The surface covered by the binder was a patch of largely hydrophobic strand and helix side chains, bordered by charged and polar residues. It belonged to an ABM domain-containing protein from Actinomycetes, and the 94-residue minibinder lay against it mainly through binder helices 3 and 4. None of these binders was made or assayed, so every structure and outcome is a computed prediction.

Target sequence: MANRLRIAVFYRAPETDPGAVERVYHEVSATMKGTAGLAGNELLHDVLDPAGYVVLSEWTDLAAFQAWDTSPGHRSTSPLDEFQDLDPARRKSFALWEVIAGY

Starting binder, the first parent sequence: HLTRRERIRRELIFAFQAAIEALRDDPELAEEAESLFRAVINSPHPDEKILRRLNRLAFRLAIYLLTEKDPTKAAILRRVAELMADYIAEAARD

Predicted starting complex, target first:
């Protein structure tokens, strides 16, 4: 039995358009409705950094995510890509976790 | 004297070559890696577009590594991914 996969992608809204990440997140998420194995899709706003955001997705397993990730439509550039957070302290604008326990 | 960014860039160039060969079984990912490798060679001072491409490739390699069973191949891909993260961090400080 495969564990659920959680994926975070970190974004930063530009000073000139503080609503950009929210707006584009909704546009992207509308296209993802009904995606097989997508168990969660949330936008998080950093309470300590007004420009910081995370799109947090949850997938039923790695195989479901890989099927979506390798589909022809997904391999194209996402409109969220331009907002990827390049903060040097973070080094990577993404994180991947397997869920190994919960209550 | 090479800066930290320039030293990481040199190591990244060599690591890219090994990674492209290691990715032969995924021609689309290998092609993306080769294209980005050329961009890194041609741009000693990468712009944000190149840095975001490096980050996207690092993400794709992280996914690839989740199921890679060959430890030699995994080590090659892990090294280039870590060098990309280091390079992004050093270049973004500029």
């Amino acid at each position: 039995m495969a564990n659920r996969l959680r994926i975070a992608v970190f974004y930063r809204a530009p000073e000139t358009d503080p609503g950009a990440v929210e707006r584009v997140y909704h546009e992207v998420s509308a296209t993802m409705k009904g995606t097989a194995g997508l168990a969660g899709n949330e936008l998080l706003h950093d309470v300590l950094d007004p420009a910081g955001y995370v799109v947090l997705s949850e997938w039923t397993d790695l195989a479901a995510f890989q099927a979506w990730d390798t589909s022809p439509g997904h391999r194209s550039t996402s409109p969220l890509d331009e907002f990827q957070d390049l903060d040097p302290a973070r080094r990577k604008s993404f994180a991947l976790w397997e869920v190994i326990a919960g209550y | 004297h090479l800066t930290r960014r320039e030293r990481i860039r040199r190591e990244l160039i060599f690591a890219f070559q090994a990674a492209i060969e290691a990715l032969r079984d995924d021609p689309e990912l290998a092609e993306e890696a080769e294209s980005l490798f050329r961009a890194v060679i041609n741009s000693p001072h990468p712009d944000e577009k190149i840095l975001r491409r490096l980050n996207r490739l690092a993400f794709r390699l992280a996914i690839y590594l989740l199921t890679e069973k060959d430890p030699t191949k995994a080590a090659i891909l892990r090294r280039v991914a870590e060098l990309m993260a280091d390079y992004i961090a050093e270049a973004a400080r500029d």

With p.Ala85Ser in helix 4, the predicted verdict for binding was no real change. Alanine had rested against target Arg91 and Lys92, and serine reached only Lys92. A small polar side chain was apparently acceptable beside these charged neighbours. The parent sequence was kept.

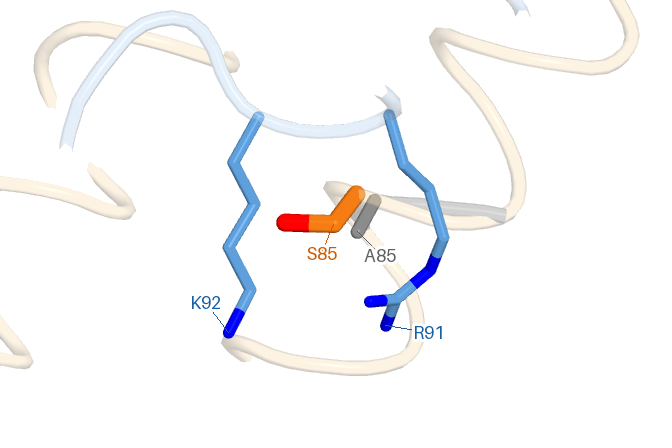
The p.Ala85Ser edit beside target Arg91 and Lys92, with the old side chain gray, the new one orange and target residues blue. Each close-up shows one of several predicted models, with close polar atoms joined by dashes; the discussion ignores those that don't recur across predictions.

The variant with p.Glu82Gly and p.Ala89Pro, both in helix 4, underperformed the parent sequence in predicted binding. Glycine gave up the glutamate's salt bridges to target Arg91 and Lys92. Proline still met target Pro88, but binder Ala92 and Arg93 no longer did. Both new residues tend to destabilize helices, so either shape or lost charge could have mattered. The pair was dropped.

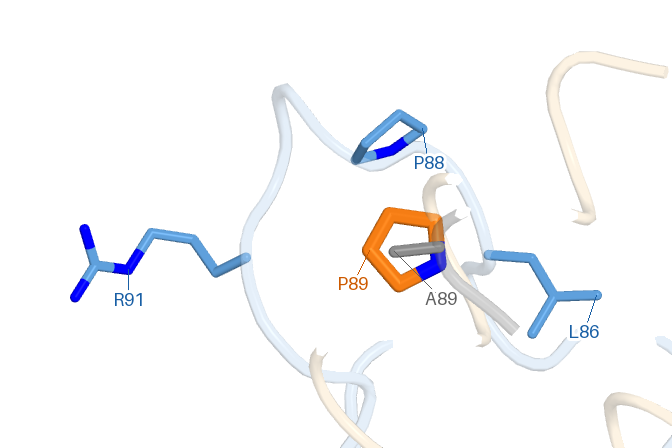
The p.Ala89Pro edit with target Leu86, Pro88 and Arg91.

For the binder carrying p.Arg52Ile and p.Arg56Lys in helix 3, association was predicted to be favored over the parent sequence. Arg52 had hydrogen-bonded to the backbone of target Asp81, Glu82 and Gln84, whereas isoleucine simply lay against Asp81 and Glu82. Lys56 preserved the salt bridge to target Asp81 and added close packing, while binder Arg60 picked up a salt bridge to target Asp69. A snugger fit may have outweighed the lost hydrogen bonds. Both edits entered the parent sequence.

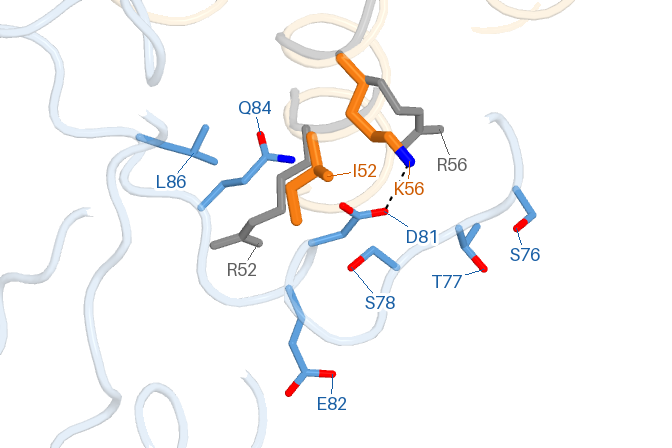
The p.Arg52Ile and p.Arg56Lys edits near target Asp81, Glu82, Gln84 and Leu86.

The computed effect on affinity of p.Ile63Met in helix 3 with p.Ala89Tyr in helix 4 was strongly detrimental. Methionine kept isoleucine's contacts with target Phe65 and Leu96 and added Gln66, and tyrosine stayed on target Pro88. However, binder Glu82 lost its salt bridges to target Arg91 and Lys92, perhaps because the extra bulk shifted helix 4. Neither edit was kept.

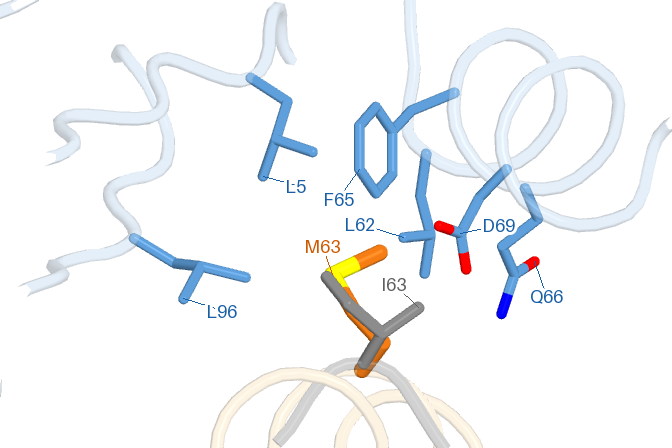
The p.Ile63Met edit among target Leu62, Phe65, Gln66 and Leu96.

The variant with p.Leu51His and p.Arg60Gln in helix 3 was predicted to lose affinity. Leu51 had made a hydrophobic contact with target Leu86, which the more polar histidine only grazed. Gln60 replaced a likely repulsion from target Arg75 with a hydrogen bond, but forfeited the salt bridge to target Asp69. Either loss could have been responsible, and the parent sequence stood.

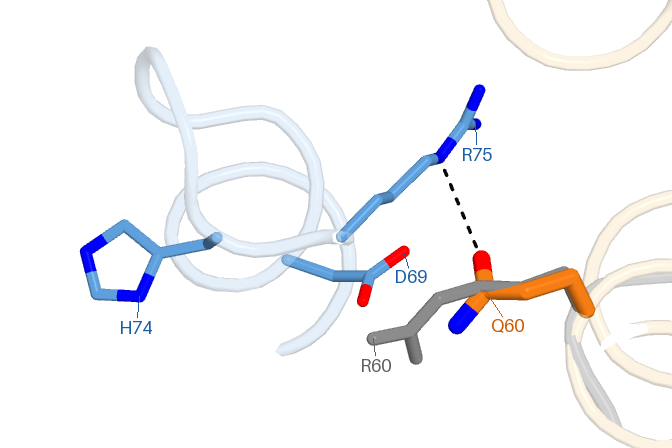
The p.Arg60Gln edit with target Asp69, His74 and Arg75.

Against the target, p.Glu48Arg in helix 3 made for a better binder in the prediction. Glutamate had hardly reached target Leu86. Arginine lay against it and hydrogen-bonded to the backbone of target Glu82 and Gln84. A long, positive hydrogen-bond donor plausibly suited those carbonyls and their acidic surroundings better than another acid did. This edit joined the parent sequence.

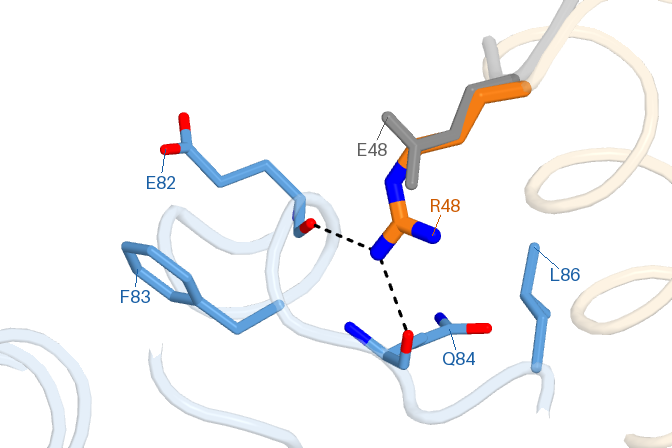
The p.Glu48Arg edit with target Glu82, Phe83, Gln84 and Leu86.

When p.Glu82Thr was introduced in helix 4, the predicted verdict was impaired binding. The short, neutral threonine lost the salt bridges to target Arg91 and Lys92 and merely brushed Arg91. Because this edit came alone, it supported the idea, suggested by the glycine variant, that an acid was useful here. Glutamate stayed.

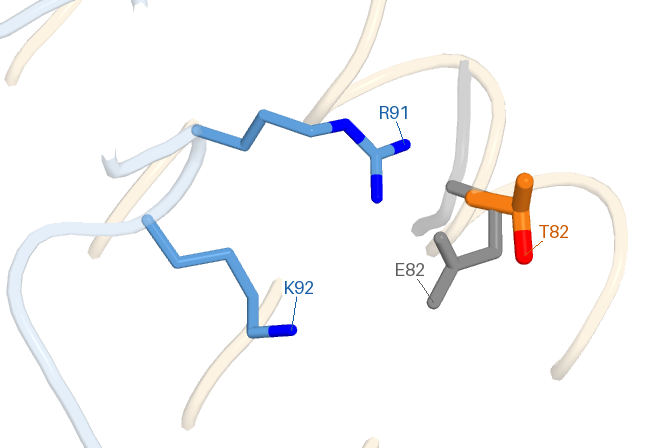
The p.Glu82Thr edit beside target Arg91 and Lys92.

The modelled binding of the variant with p.Asn55Gly and p.Arg60Lys in helix 3 paralleled that of the parent sequence. Asn55 had hydrogen-bonded to target Gln84 and the Ser93 backbone, while glycine retained just a faint contact with target Phe94. Arg60 no longer had a steady partner in this parent sequence, and lysine found none either. The asparagine's bonds thus seemed dispensable, unless new contacts from binder Leu66 to target Leu5 and Glu98 compensated. The edits were not adopted.

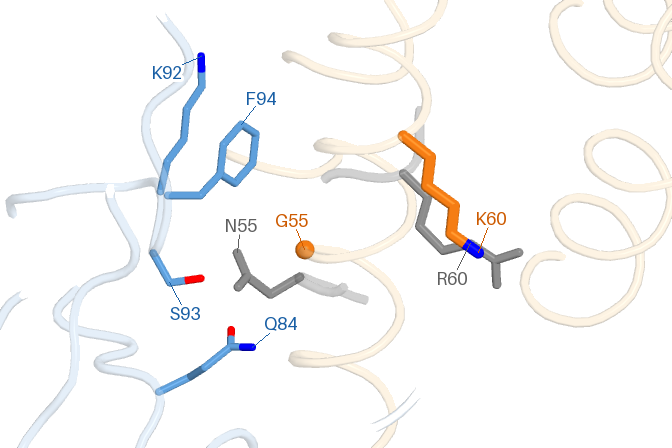
The p.Asn55Gly and p.Arg60Lys edits, shown with target Gln84, Lys92, Ser93 and Phe94.

For the binder carrying p.Ala91Ser in helix 4, predicted association was on par with the parent sequence. Neither side chain engaged the target steadily, which probably explained the indifference. Alanine was retained.

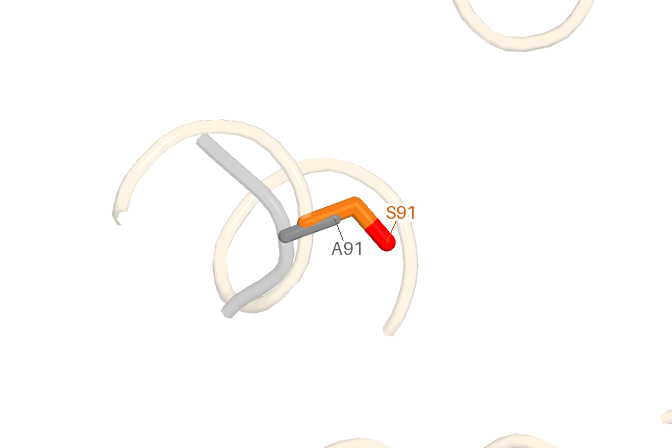
The p.Ala91Ser edit, with no target residue near enough to be drawn.

The expected effect on affinity of p.Ile52Val in helix 3 with p.Ala85Leu in helix 4 was detrimental. Isoleucine had by then covered target Asp81, Glu82 and Gln84, but the shorter valine reached only Asp81. Leu85 extended the alanine's contact with target Lys92 to Arg91, while binder Glu82 lost its salt bridge to that arginine. Too little bulk at one site or too much at the other could explain the result. Both were discarded.

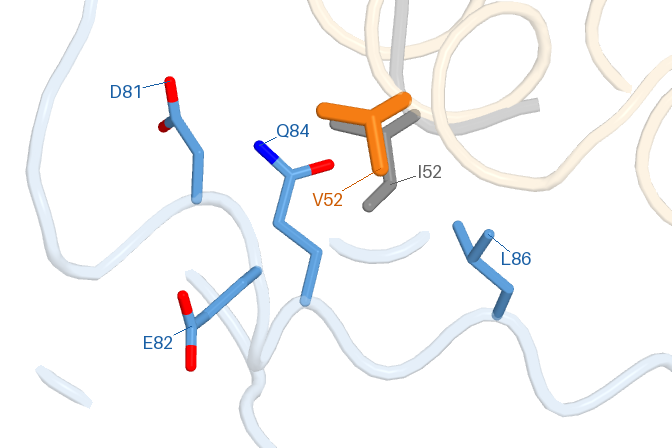
The p.Ile52Val edit with target Asp81, Glu82, Gln84 and Leu86.

The variant with p.Ile63Leu and p.Leu66Ala in helix 3 was predicted to keep about the same affinity. Leu63 held the same hydrophobic partners, target Phe65 and Leu96, and added a backbone hydrogen bond to target Gln66. Ala66 all but let go of target Leu62. That contact may have been worth little, or the edits may have offset each other. The parent sequence was unchanged.

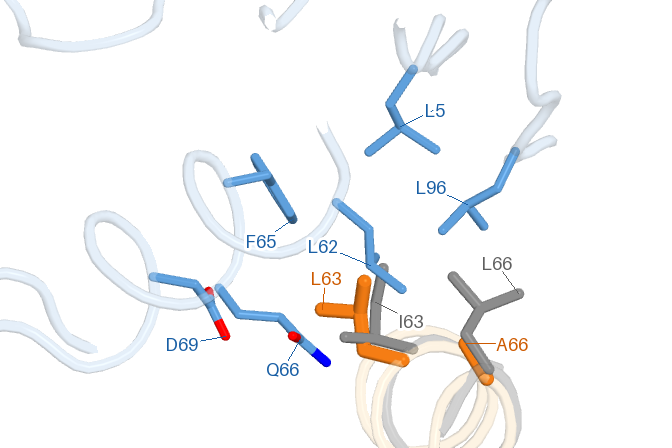
The p.Ile63Leu and p.Leu66Ala edits near target Leu62, Phe65, Gln66 and Leu96.

Together, p.Lys56Leu and p.Ala58Pro in helix 3 made for a worse predicted binder. Lysine had formed a salt bridge with target Asp81 and a hydrogen bond to the target Ser76 backbone. Leucine could do neither and had no lasting contact. Pro58 remained on target Phe94, but proline lacks the amide hydrogen that a helix relies on, so it may have added strain. The pair was set aside.

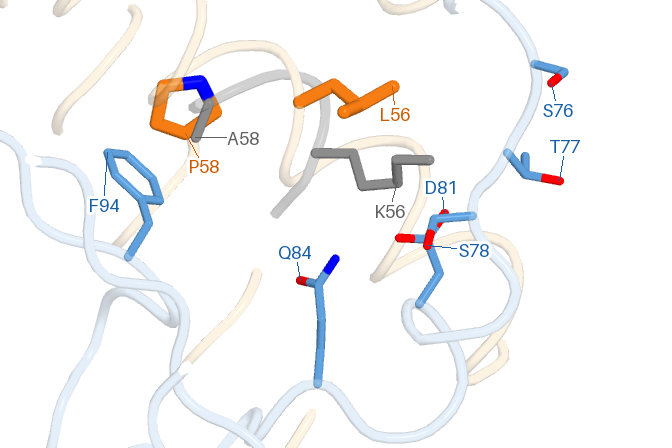
The p.Lys56Leu and p.Ala58Pro edits with target Ser76, Asp81 and Phe94.

With p.Asn55Gln and p.Phe59Leu in helix 3, the computed verdict for binding was impairment. Gln55 traded the hydrogen bond to target Gln84 for one to the target Arg91 backbone, keeping the backbone bond to Ser93. Phe59 had spanned target Ile7, Phe65, Phe94 and Leu96, whereas leucine reached only Ile7 and Phe94. An underfilled hydrophobic patch was a plausible cause, although the edits were not separated. Neither was carried forward.

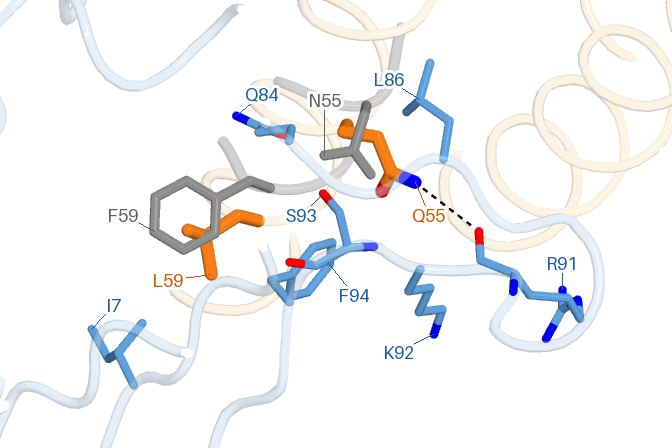
The p.Asn55Gln and p.Phe59Leu edits with target Ile7, Gln84, Arg91, Ser93 and Phe94.

The variant with p.Leu66Val and p.Thr67Trp in helix 3 fell short of the parent sequence in modelled binding. Valine still touched target Leu62. Threonine had only skimmed target Leu62 and Gln66, while tryptophan lay against both, reached target Ala63 and hydrogen-bonded to Gln66. Binder Asn55 lost its packing on target Ser93, but the contacts offered no clear explanation. The parent sequence stood.

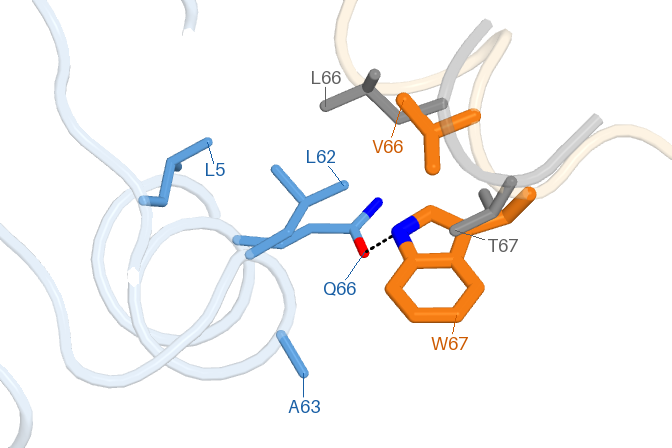
The p.Leu66Val and p.Thr67Trp edits with target Leu5, Leu62, Ala63 and Gln66.

For the binder carrying p.Ala62Leu in helix 3 and p.Arg93Tyr in helix 4, predicted association was heavily disfavored relative to the parent sequence. Ala62 had sat lightly by target Phe94 and Leu96. Leucine pressed against target Lys92 and Phe94, and binder Ala58 lost its contact with that ring, which suggested crowding. Tyr93 also lost most of the arginine's contact with target Pro88. Both edits were dropped.

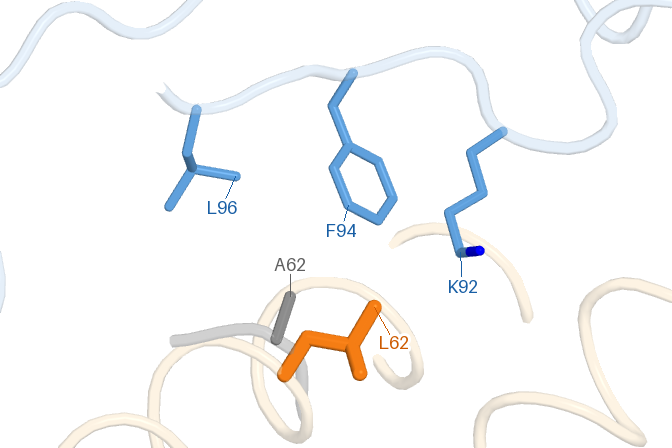
The p.Ala62Leu edit with target Lys92, Phe94 and Leu96.

The predicted effect on affinity of p.Ala58Val in helix 3 with p.Asp86Tyr in helix 4 was severely detrimental. Tyrosine still touched target Arg91 but could not replace the aspartate's salt bridge. Valine stayed on target Phe94, while binder Asn55 lost its packing against that ring and target Ser93. The missing charge, or valine's branching within a helix, may have been to blame. Neither edit was kept.

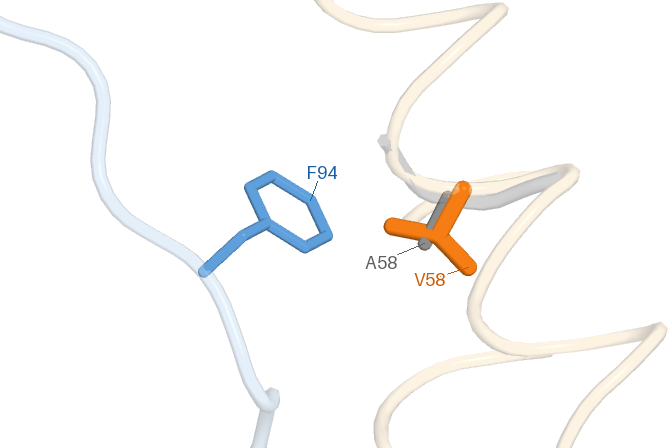
The p.Ala58Val edit against target Phe94.

The variant with p.Asn55Ala and p.Ala58Asp in helix 3 was predicted to gain affinity. Ala55 gave up the hydrogen bonds to target Gln84 and Ser93, much as glycine had. Asp58 kept the contact with target Phe94 and added a salt bridge to target Lys92. Binder Ile88 also settled on target Leu86 as binder Arg48 left it. The new charge pair was an attractive explanation, but helix-friendly alanine could have contributed too. Both edits were kept.

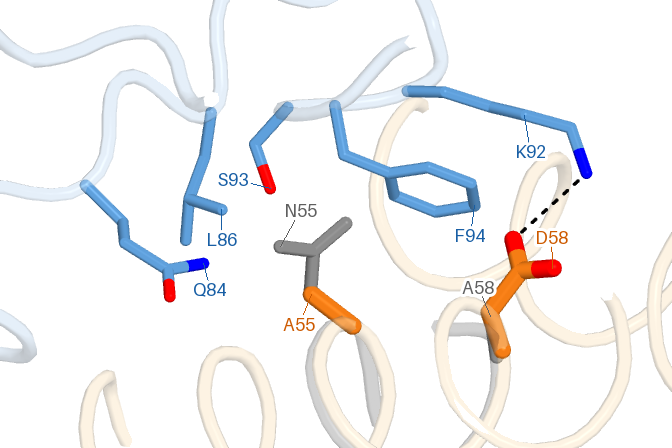
The p.Asn55Ala and p.Ala58Asp edits with target Gln84, Leu86, Lys92, Ser93 and Phe94.

That variant was the best overall, combining p.Glu48Arg, p.Arg52Ile, p.Asn55Ala, p.Arg56Lys and p.Ala58Asp. It was predicted to bind far better than the starting design, with a confidently modelled interface.

Final sequence: HLTRRERIRRELIFAFQAAIEALRDDPELAEEAESLFRAVINSPHPDRKILIRLAKLDFRLAIYLLTEKDPTKAAILRRVAELMADYIAEAARD

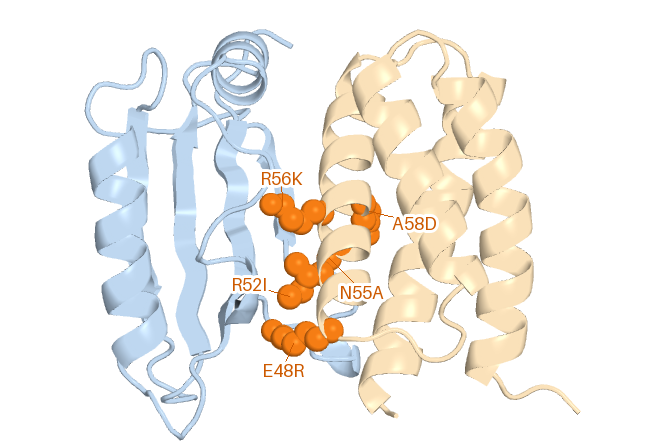
The whole final complex, with the target pale blue, the binder pale orange and side chains that differ from the start as orange spheres.

Overall, the predictions favored a hydrophobic centre with matched charges on either side, though most positions were only changed in pairs. At the centre, they favored a large aromatic at binder position 59 across target Ile7, Phe65, Phe94 and Leu96, with isoleucine or leucine at 63. Binder Leu51 covered target Leu86, and binder Ala89, Ala92 and Arg93 covered target Pro88.

Along the target's acidic stretch around Asp81 and Glu82, they favored binder Arg48 for backbone hydrogen bonds, Ile52 for packing and Lys56 for a salt bridge. Facing target Arg91 and Lys92, they favored acids at binder positions 58, 82 and 86, although Glu82 showed only a backbone hydrogen bond to Arg91 in the final model. Binder position 55 could be small and needed no polar side chain.

The predictions argued against removing those charges or shrinking binder Phe59. Variants with proline in the contacting helices, or with large side chains replacing binder Ala62, Ala85 or Ala89, also fared worse, even when the new residue touched more of the target.